# Mutating a minibinder against a FrmR family regulator

The target was a DNA-binding FrmR family transcriptional regulator from Bacillota.

Target sequence: MAEINEQICLDPKTKEEIMTRLKRAEGQLRGIQKMLEEERSCQDLIIQLAAVKAAVSQTALAVLSHQLVHCLKTEICDGRPVDQVLEKFQEIFKKLS

Starting minibinder sequence: MNYEAMTVEELEEELERRGEEAERRAEDPRDRKTLRRLKTLKDRLAMDANLEDDPIERREKLAEVYEVMLLALEQIERRIERKRRAAAA

The two are predicted to dock like this:
Amino acid sequence: MAEINEQICLDPKTKEEIMTRLKRAEGQLRGIQKMLEEERSCQDLIIQLAAVKAAVSQTALAVLSHQLVHCLKTEICDGRPVDQVLEKFQEIFKKLS
Amino acid sequence: MNYEAMTVEELEEELERRGEEAERRAEDPRDRKTLRRLKTLKDRLAMDANLEDDPIERREKLAEVYEVMLLALEQIERRIERKRRAAAA
Repeated sequence: MAEINEQICLDPKTKEEIMTRLKRAEGQLRGIQKMLEEERSCQDLIIQLAAVKAAVSQTALAVLSHQLVHCLKTEICDGRPVDQVLEKFQEIFKKLS
Repeated sequence: MNYEAMTVEELEEELERRGEEAERRAEDPRDRKTLRRLKTLKDRLAMDANLEDDPIERREKLAEVYEVMLLALEQIERRIERKRRAAAA
């Protein structure tokens, strides 16, 4: 079963949290564009790009973690073998590293 | 066990204690591997929950993680016990 890959069904609170993180990352990117226009040093630019990369990665982790907790609870309560559930989720976490 | 009435700290301690006991009782290497995978998943999910700035929401997220991990551990515990009883017969 690939529920985590087939559909993202986020409750309104979690969706708003994700949107807020995305909006923050968008603002950071706009700031980096301005730094480029102002001919800031490459070091300054790289540091800010790394911060945006981290913020986006944390956002992806939040989406995944919310979905995994929900799916794991559902599958365990439905009696699915925990080994299959764990293997599936480990594969997904591997892709995020 | 009524996990909903337990604090985050109680849930974490219970998960740790029972996970260690299950590891000691597991005779099948596949079960020991499954227990290690469960611990790894718990650590990663708890890491994300701890990024939440609101302390009330952070505790709620952690409690949900630990409760789900305990439900998964219960399934593994029952399997380990069944195997131990079969070996003793």

All structures and binding changes described here were computed, not measured.

## Mutant 1: D48I

Put simply, D48I in helix 2 left the binder's predicted grip about as tight as before. The aspartate had rested against target S65, and isoleucine reached target L61 and F93 as well. Elsewhere, binder Q75 lost its hydrogen bond to the backbone of target R80, and binder L41 lost touch with target L86, so gains and losses may have cancelled. The starting design remained the reference, the best design so far and the basis for the next mutant.

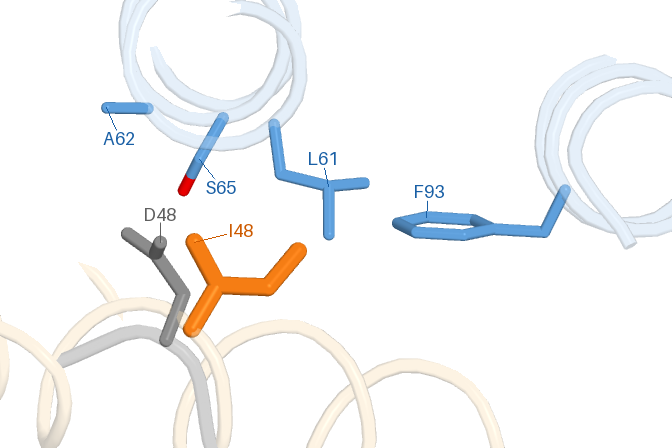
D48I near target L61, A62, S65 and F93, with the old side chain gray, the new one orange and target residues blue. In every panel, a dashed line is a polar contact in that particular model; the text follows the consensus of the predictions, so the two can differ.

## Mutant 2: M47R

When M47R was introduced into helix 2, predicted binding improved. Neither methionine nor arginine made a lasting contact with the target, so direct contacts did not explain the gain. The effect may have been indirect: binder R37 now lay against target L86 and E87, and binder R44 hydrogen-bonded to the backbone of target F93, although salt bridges to target K13 and E17 disappeared. M47R was carried into the reference.

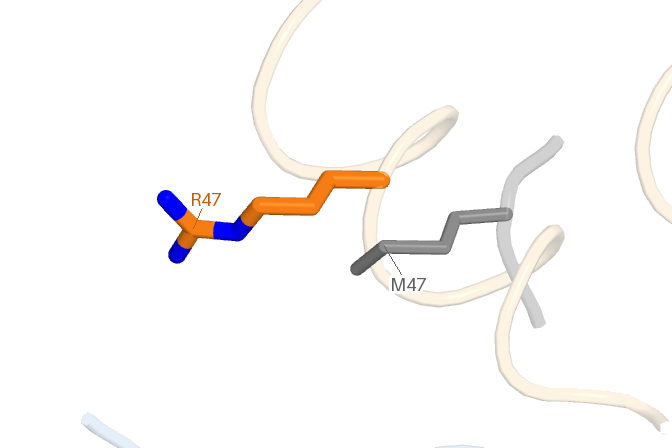
M47R, with no target residue close enough to be drawn.

## Mutant 3: L71I

Given L71I in helix 3, the mutant was expected to fall short of the reference in binding. Leucine had leaned on target K73, whereas isoleucine met target I76, and binder E64 lost its hydrogen bond to target H70. Isoleucine branches closer to the backbone than leucine, so even this swap between isomers may have altered how the helix sat. L71 was retained.

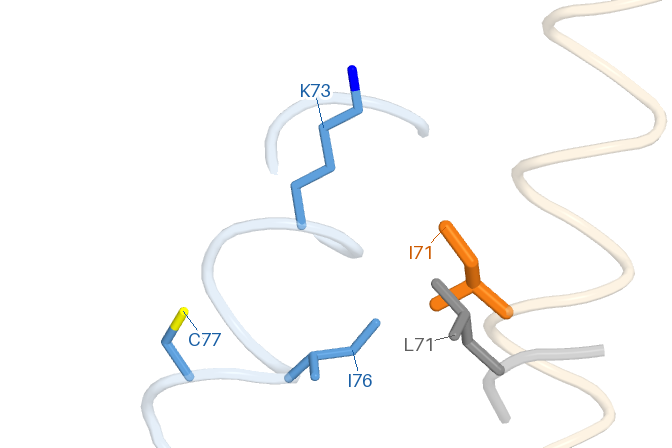
L71I beside target K73, I76 and C77.

## Mutant 4: L45K, L71V and Q75T

With L45K in helix 2 and L71V and Q75T in helix 3, predicted affinity fell. The binder also docked differently. Its L45 had touched the hydrophobic target residues V69 and F93, but K45 lay by target L86 and formed a salt bridge with target D83. Binder position 71 moved from target K73 to S65 and F89, while position 75 left target I76 and V82 for S65, H66 and V69.

A charge facing a hydrophobic patch could have driven the rearrangement, but none of these mutations was tested alone. The reference was unchanged.

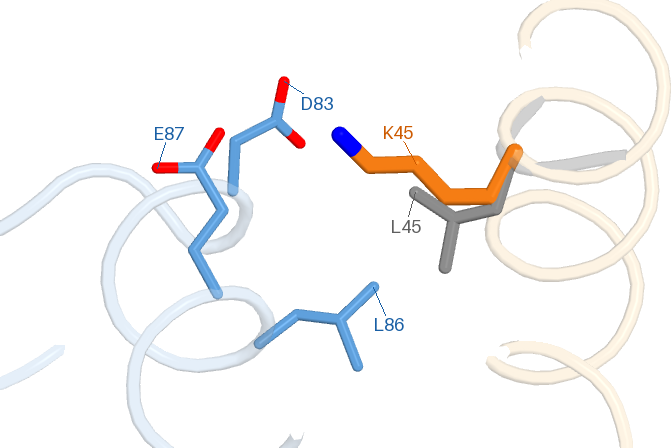
L45K near target D83, L86 and E87, with the old binder laid onto the new pose.

## Mutant 5: L51I

With L51I in helix 2, modelled affinity stayed about where it was. Isoleucine kept leucine's contact with target L61 and added target Q58, while helix 3 lost some packing against target V69 and L72. The position appeared to accept either hydrophobic shape, and the reference kept L51.

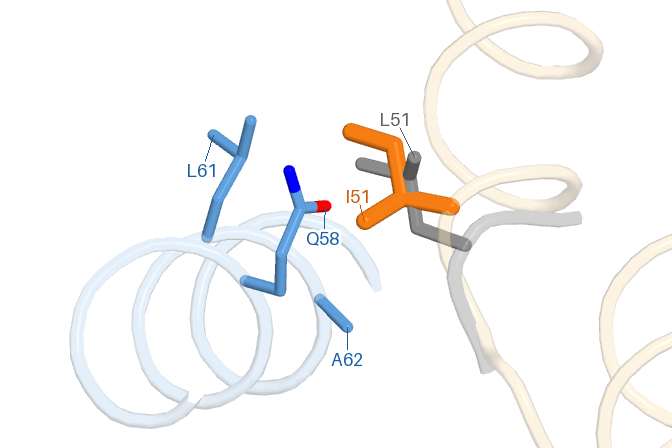
L51I next to target Q58, L61 and A62.

## Mutant 6: L41I, E67A and M69Y

Together, L41I, E67A and M69Y rendered the binder less sticky in the prediction. In helix 2, L41 had touched target L72, F89 and F93, whereas isoleucine met L68, L86 and F93. In helix 3, E67A removed a salt bridge to target K73, and tyrosine at binder position 69 found no stable partner where methionine had met target L72. Either loss could have mattered, but the effects could not be separated. All three mutations were dropped.

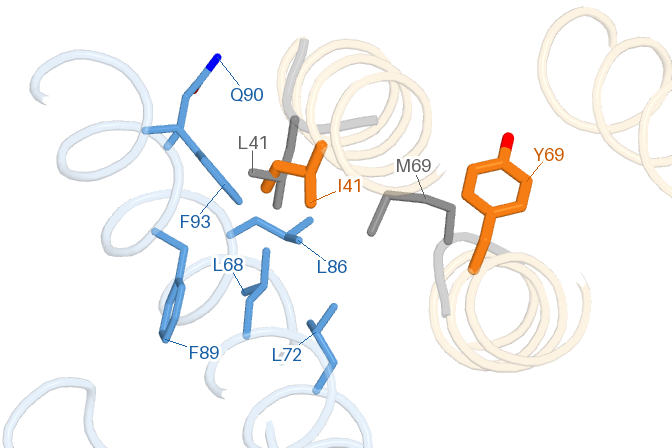
L41I and M69Y among target L68, L72, L86, F89, Q90 and F93.

## Mutant 7: A72L

Put simply, A72L in helix 3 was predicted to make the binder stick less tightly. Alanine had only grazed target I76 and V82, and leucine pressed against both. However, binder V65 and M69 lost their respective contacts with target V69 and L72. The larger side chain may have propped the helix away from the target, improving local packing at its neighbours' expense. The reference kept A72.

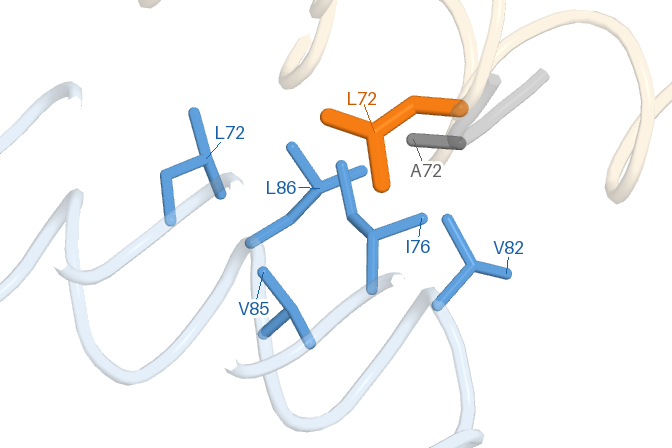
A72L facing target L72, I76, V82, V85 and L86.

## Mutant 8: I76K

When I76K was introduced into helix 3, computed binding weakened. The binder's isoleucine had sat against target V82, and lysine exchanged that contact for a salt bridge with target D83. Contacts with target H66 and H70 were also lost farther along the helix. Because water competes for charged groups, the new ion pair may not have repaid the lost hydrophobic packing. The mutation was discarded.

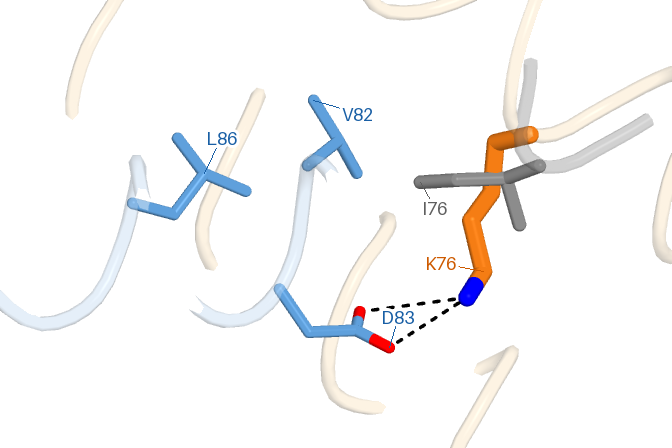
I76K near target V82, D83 and L86.

## Mutant 9: V68D

Given V68D in helix 3, the mutant was expected to bind far more weakly than the reference. Valine had nestled against target L72 and K73. With aspartate, the binder could not be placed reliably on the target, so its new contacts were unknown. A plausible reading was that burying a carboxylate beside target L72 cost too much, even with a lysine nearby. Binder V68 stayed.

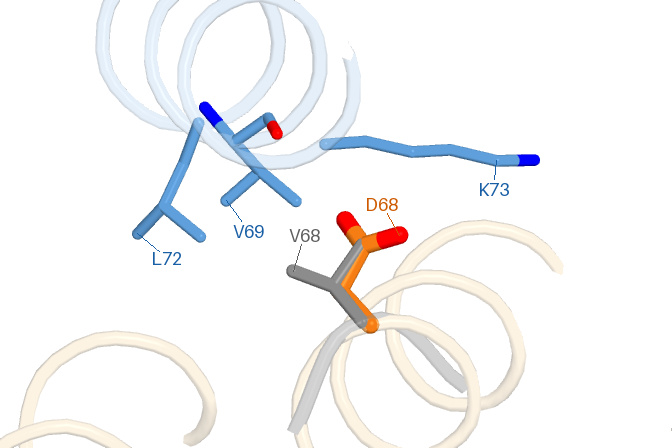
V68D laid onto the earlier design's pose, beside target V69, L72 and K73.

## Mutant 10: D48A

With D48A introduced into helix 2, predicted affinity rose. Aspartate had hydrogen-bonded to target S65, while alanine settled against target L61. Farther along the helix, binder T34 gained packing with target D83, and binder R37 formed a salt bridge with target E87, although some contacts with target F93 were lost.

Removing a charge near hydrophobic residues may have helped. Yet isoleucine had also removed it, in the starting design, without benefit, so alanine's small size or its preference for helices probably mattered too. D48A joined M47R in the reference.

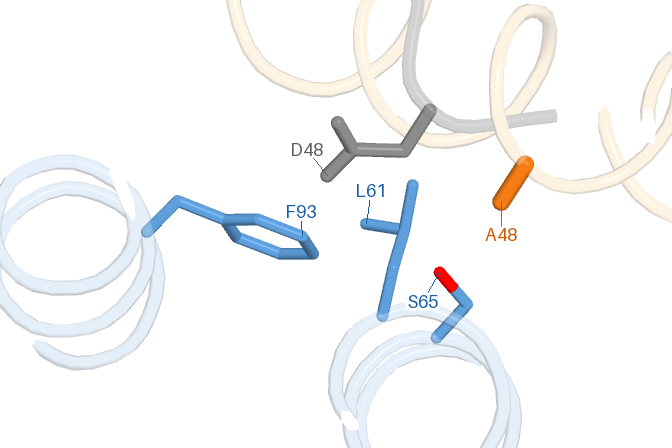
D48A beside target L61, S65 and F93.

## Mutant 11: L41A

With L41A in helix 2, computed affinity held roughly steady. Leucine had touched target L68, L86, F89, Q90 and F93, whereas alanine merely brushed L68 and L86. Binder R47 gained a contact with target L61, but that hardly explained why so much packing was dispensable. A residue can look central in a structure and still contribute little. The reference kept L41.

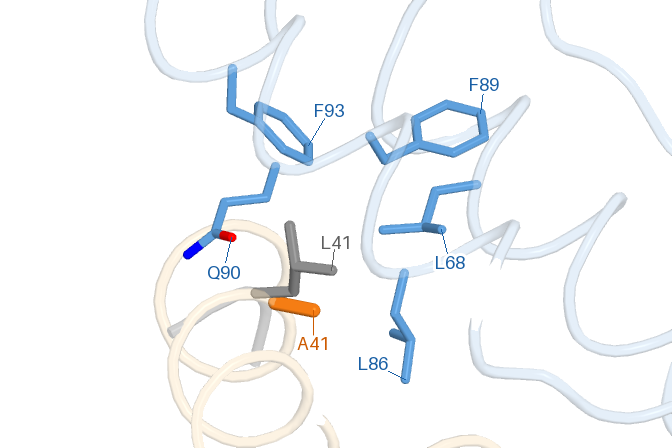
L41A among target L68, L86, F89, Q90 and F93.

## Mutant 12: R44Y, L45A and M69F

In combination, R44Y, L45A and M69F made the modelled binder stickier toward the target. In helix 2, tyrosine preserved R44's contact with target F93 and added target L61. Next to it, L45 had met target S65, L68 and V69, while alanine only skimmed S65. In helix 3, phenylalanine kept M69's contact with target L72 and extended to target L68. The backbone of binder L51 also gained a hydrogen bond to target R21.

The aromatic rings may have covered the hydrophobic surface better while alanine made room, but no single mutation could be credited. All three entered the reference.

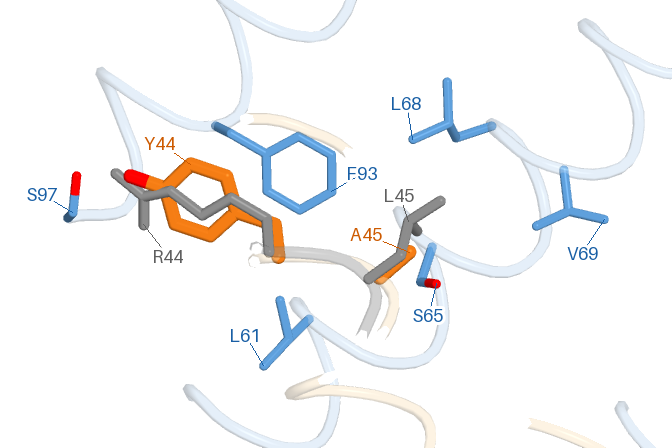
R44Y and L45A near target L61, S65, L68, V69, F93 and S97.

## Mutant 13: R79Q

Put simply, R79Q in helix 3 left predicted binding much as it was. Arginine had formed a salt bridge with target D83, and glutamine made no persistent contact. That ion pair, at the end of the contact surface, apparently added little. The reference retained R79.

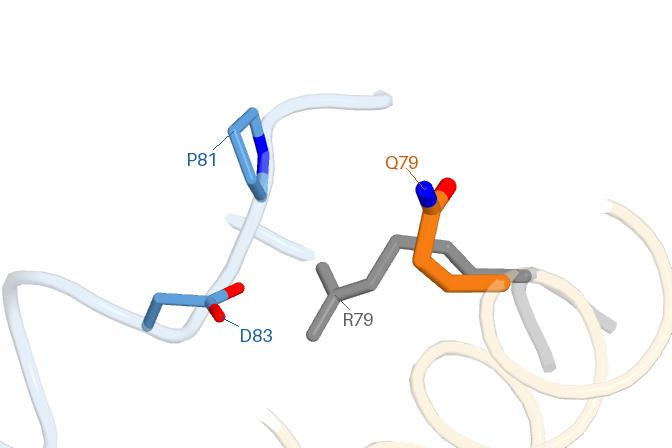
R79Q near target P81 and D83.

## Mutant 14: L41N

When L41N was introduced into helix 2, predicted binding stayed about the same. Asparagine kept leucine's contacts with target L68, L86 and Q90, gave up F89 and F93, and hydrogen-bonded to the backbone of L86 and Q90. Those bonds may have offset the lost packing, although L41A had already suggested that little was required here. The mutation was not adopted.

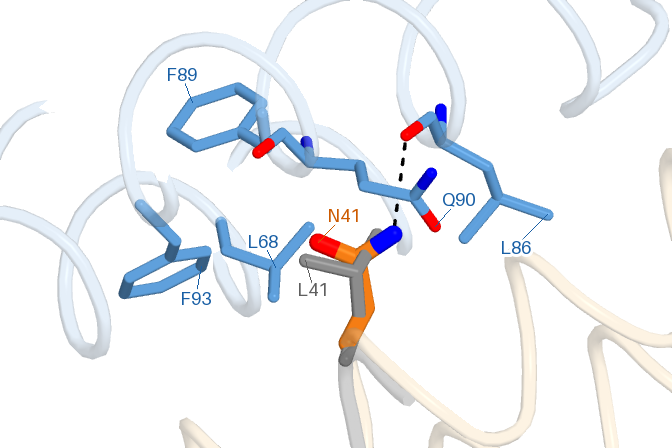
L41N facing target L68, L86, F89, Q90 and F93.

## Mutant 15: L41W, R47L and K61H

Given L41W, R47L and K61H, the mutant was expected to fall far short of the reference in binding. In helix 2, tryptophan kept most of L41's partners but exchanged target L86 for L64, and L47 rested on target L61, which arginine had scarcely reached. In helix 3, K61H replaced a salt bridge to target E17 with a contact to target H66.

Crowding by tryptophan, removal of the previously favorable arginine and loss of the salt bridge were all possible causes that this mutant could not distinguish. None of the mutations was kept.

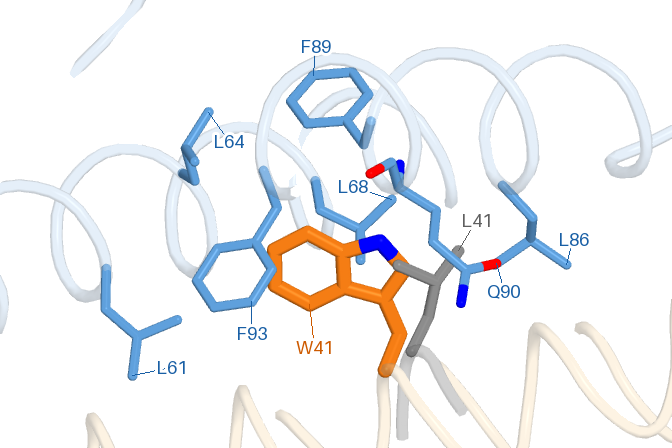
L41W among target L61, L64, L68, L86, F89, Q90 and F93.

## Mutant 16: L41Y

With L41Y introduced into helix 2, modelled affinity fell. Like leucine, tyrosine touched target L68, L86, F89 and F93, and it added hydrogen bonds to the backbone of target L86 and Q90. One helical turn away, however, binder R37 lost its packing against target E87 and Q90. Since alanine and asparagine had been tolerated, the ring's bulk was the likelier problem. The reference kept L41.

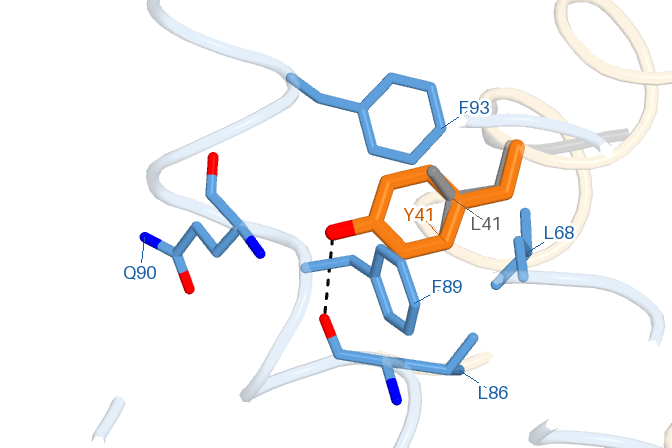
L41Y beside target L68, L86, F89, Q90 and F93.

## The final design

The best design overall was mutant 12, which carried R44Y, L45A, M47R, D48A and M69F. It was predicted to bind far better than the starting design, and its interface was modelled with confidence.

Final sequence: MNYEAMTVEELEEELERRGEEAERRAEDPRDRKTLRRLKTLKDYAARAANLEDDPIERREKLAEVYEVFLLALEQIERRIERKRRAAAA

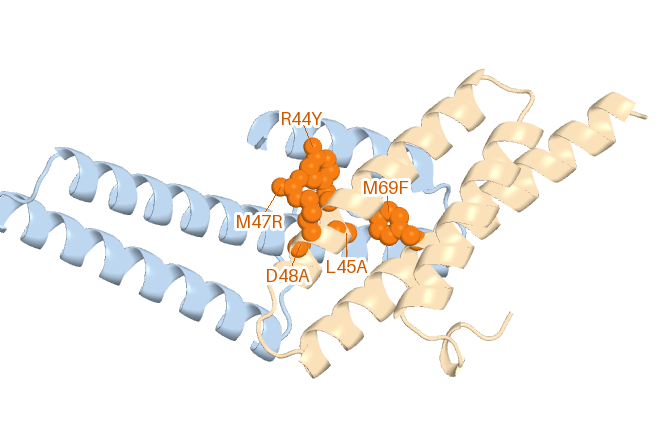
The whole final complex, with the target pale blue, the binder pale orange and side chains that differ from the start as orange spheres.

## What this target wanted from a binder

The predictions favored hydrophobic side chains of suitable size on helices 2 and 3. On helix 3, they favored valine at binder position 68 against target L72 and K73, and isoleucine at position 76 against target V82. Alanine did better than leucine at position 72, and leucine better than isoleucine at 71. On helix 2, they favored alanine at 48 beside target L61, and arginine at 47 despite its lack of a firm contact. Binder Y44, A45 and F69 were favored as a set, with the rings covering target L61, F93, L68 and L72.

Polar contacts bordered this core, including binder R37 with target E87 and Q90, binder Q75 with the backbone of target R80 and V82, and salt bridges to target K13, E17 and K73. Their individual worth was untested, and binder R79's salt bridge appeared dispensable. Binder position 41 accepted leucine, alanine or asparagine.

The predictions argued against charges in the hydrophobic contacts, above all aspartate at binder position 68 and also lysine at 76, and against extra bulk at 41 or 72. A new contact was no guarantee of better predicted binding, particularly when neighbouring residues lost theirs.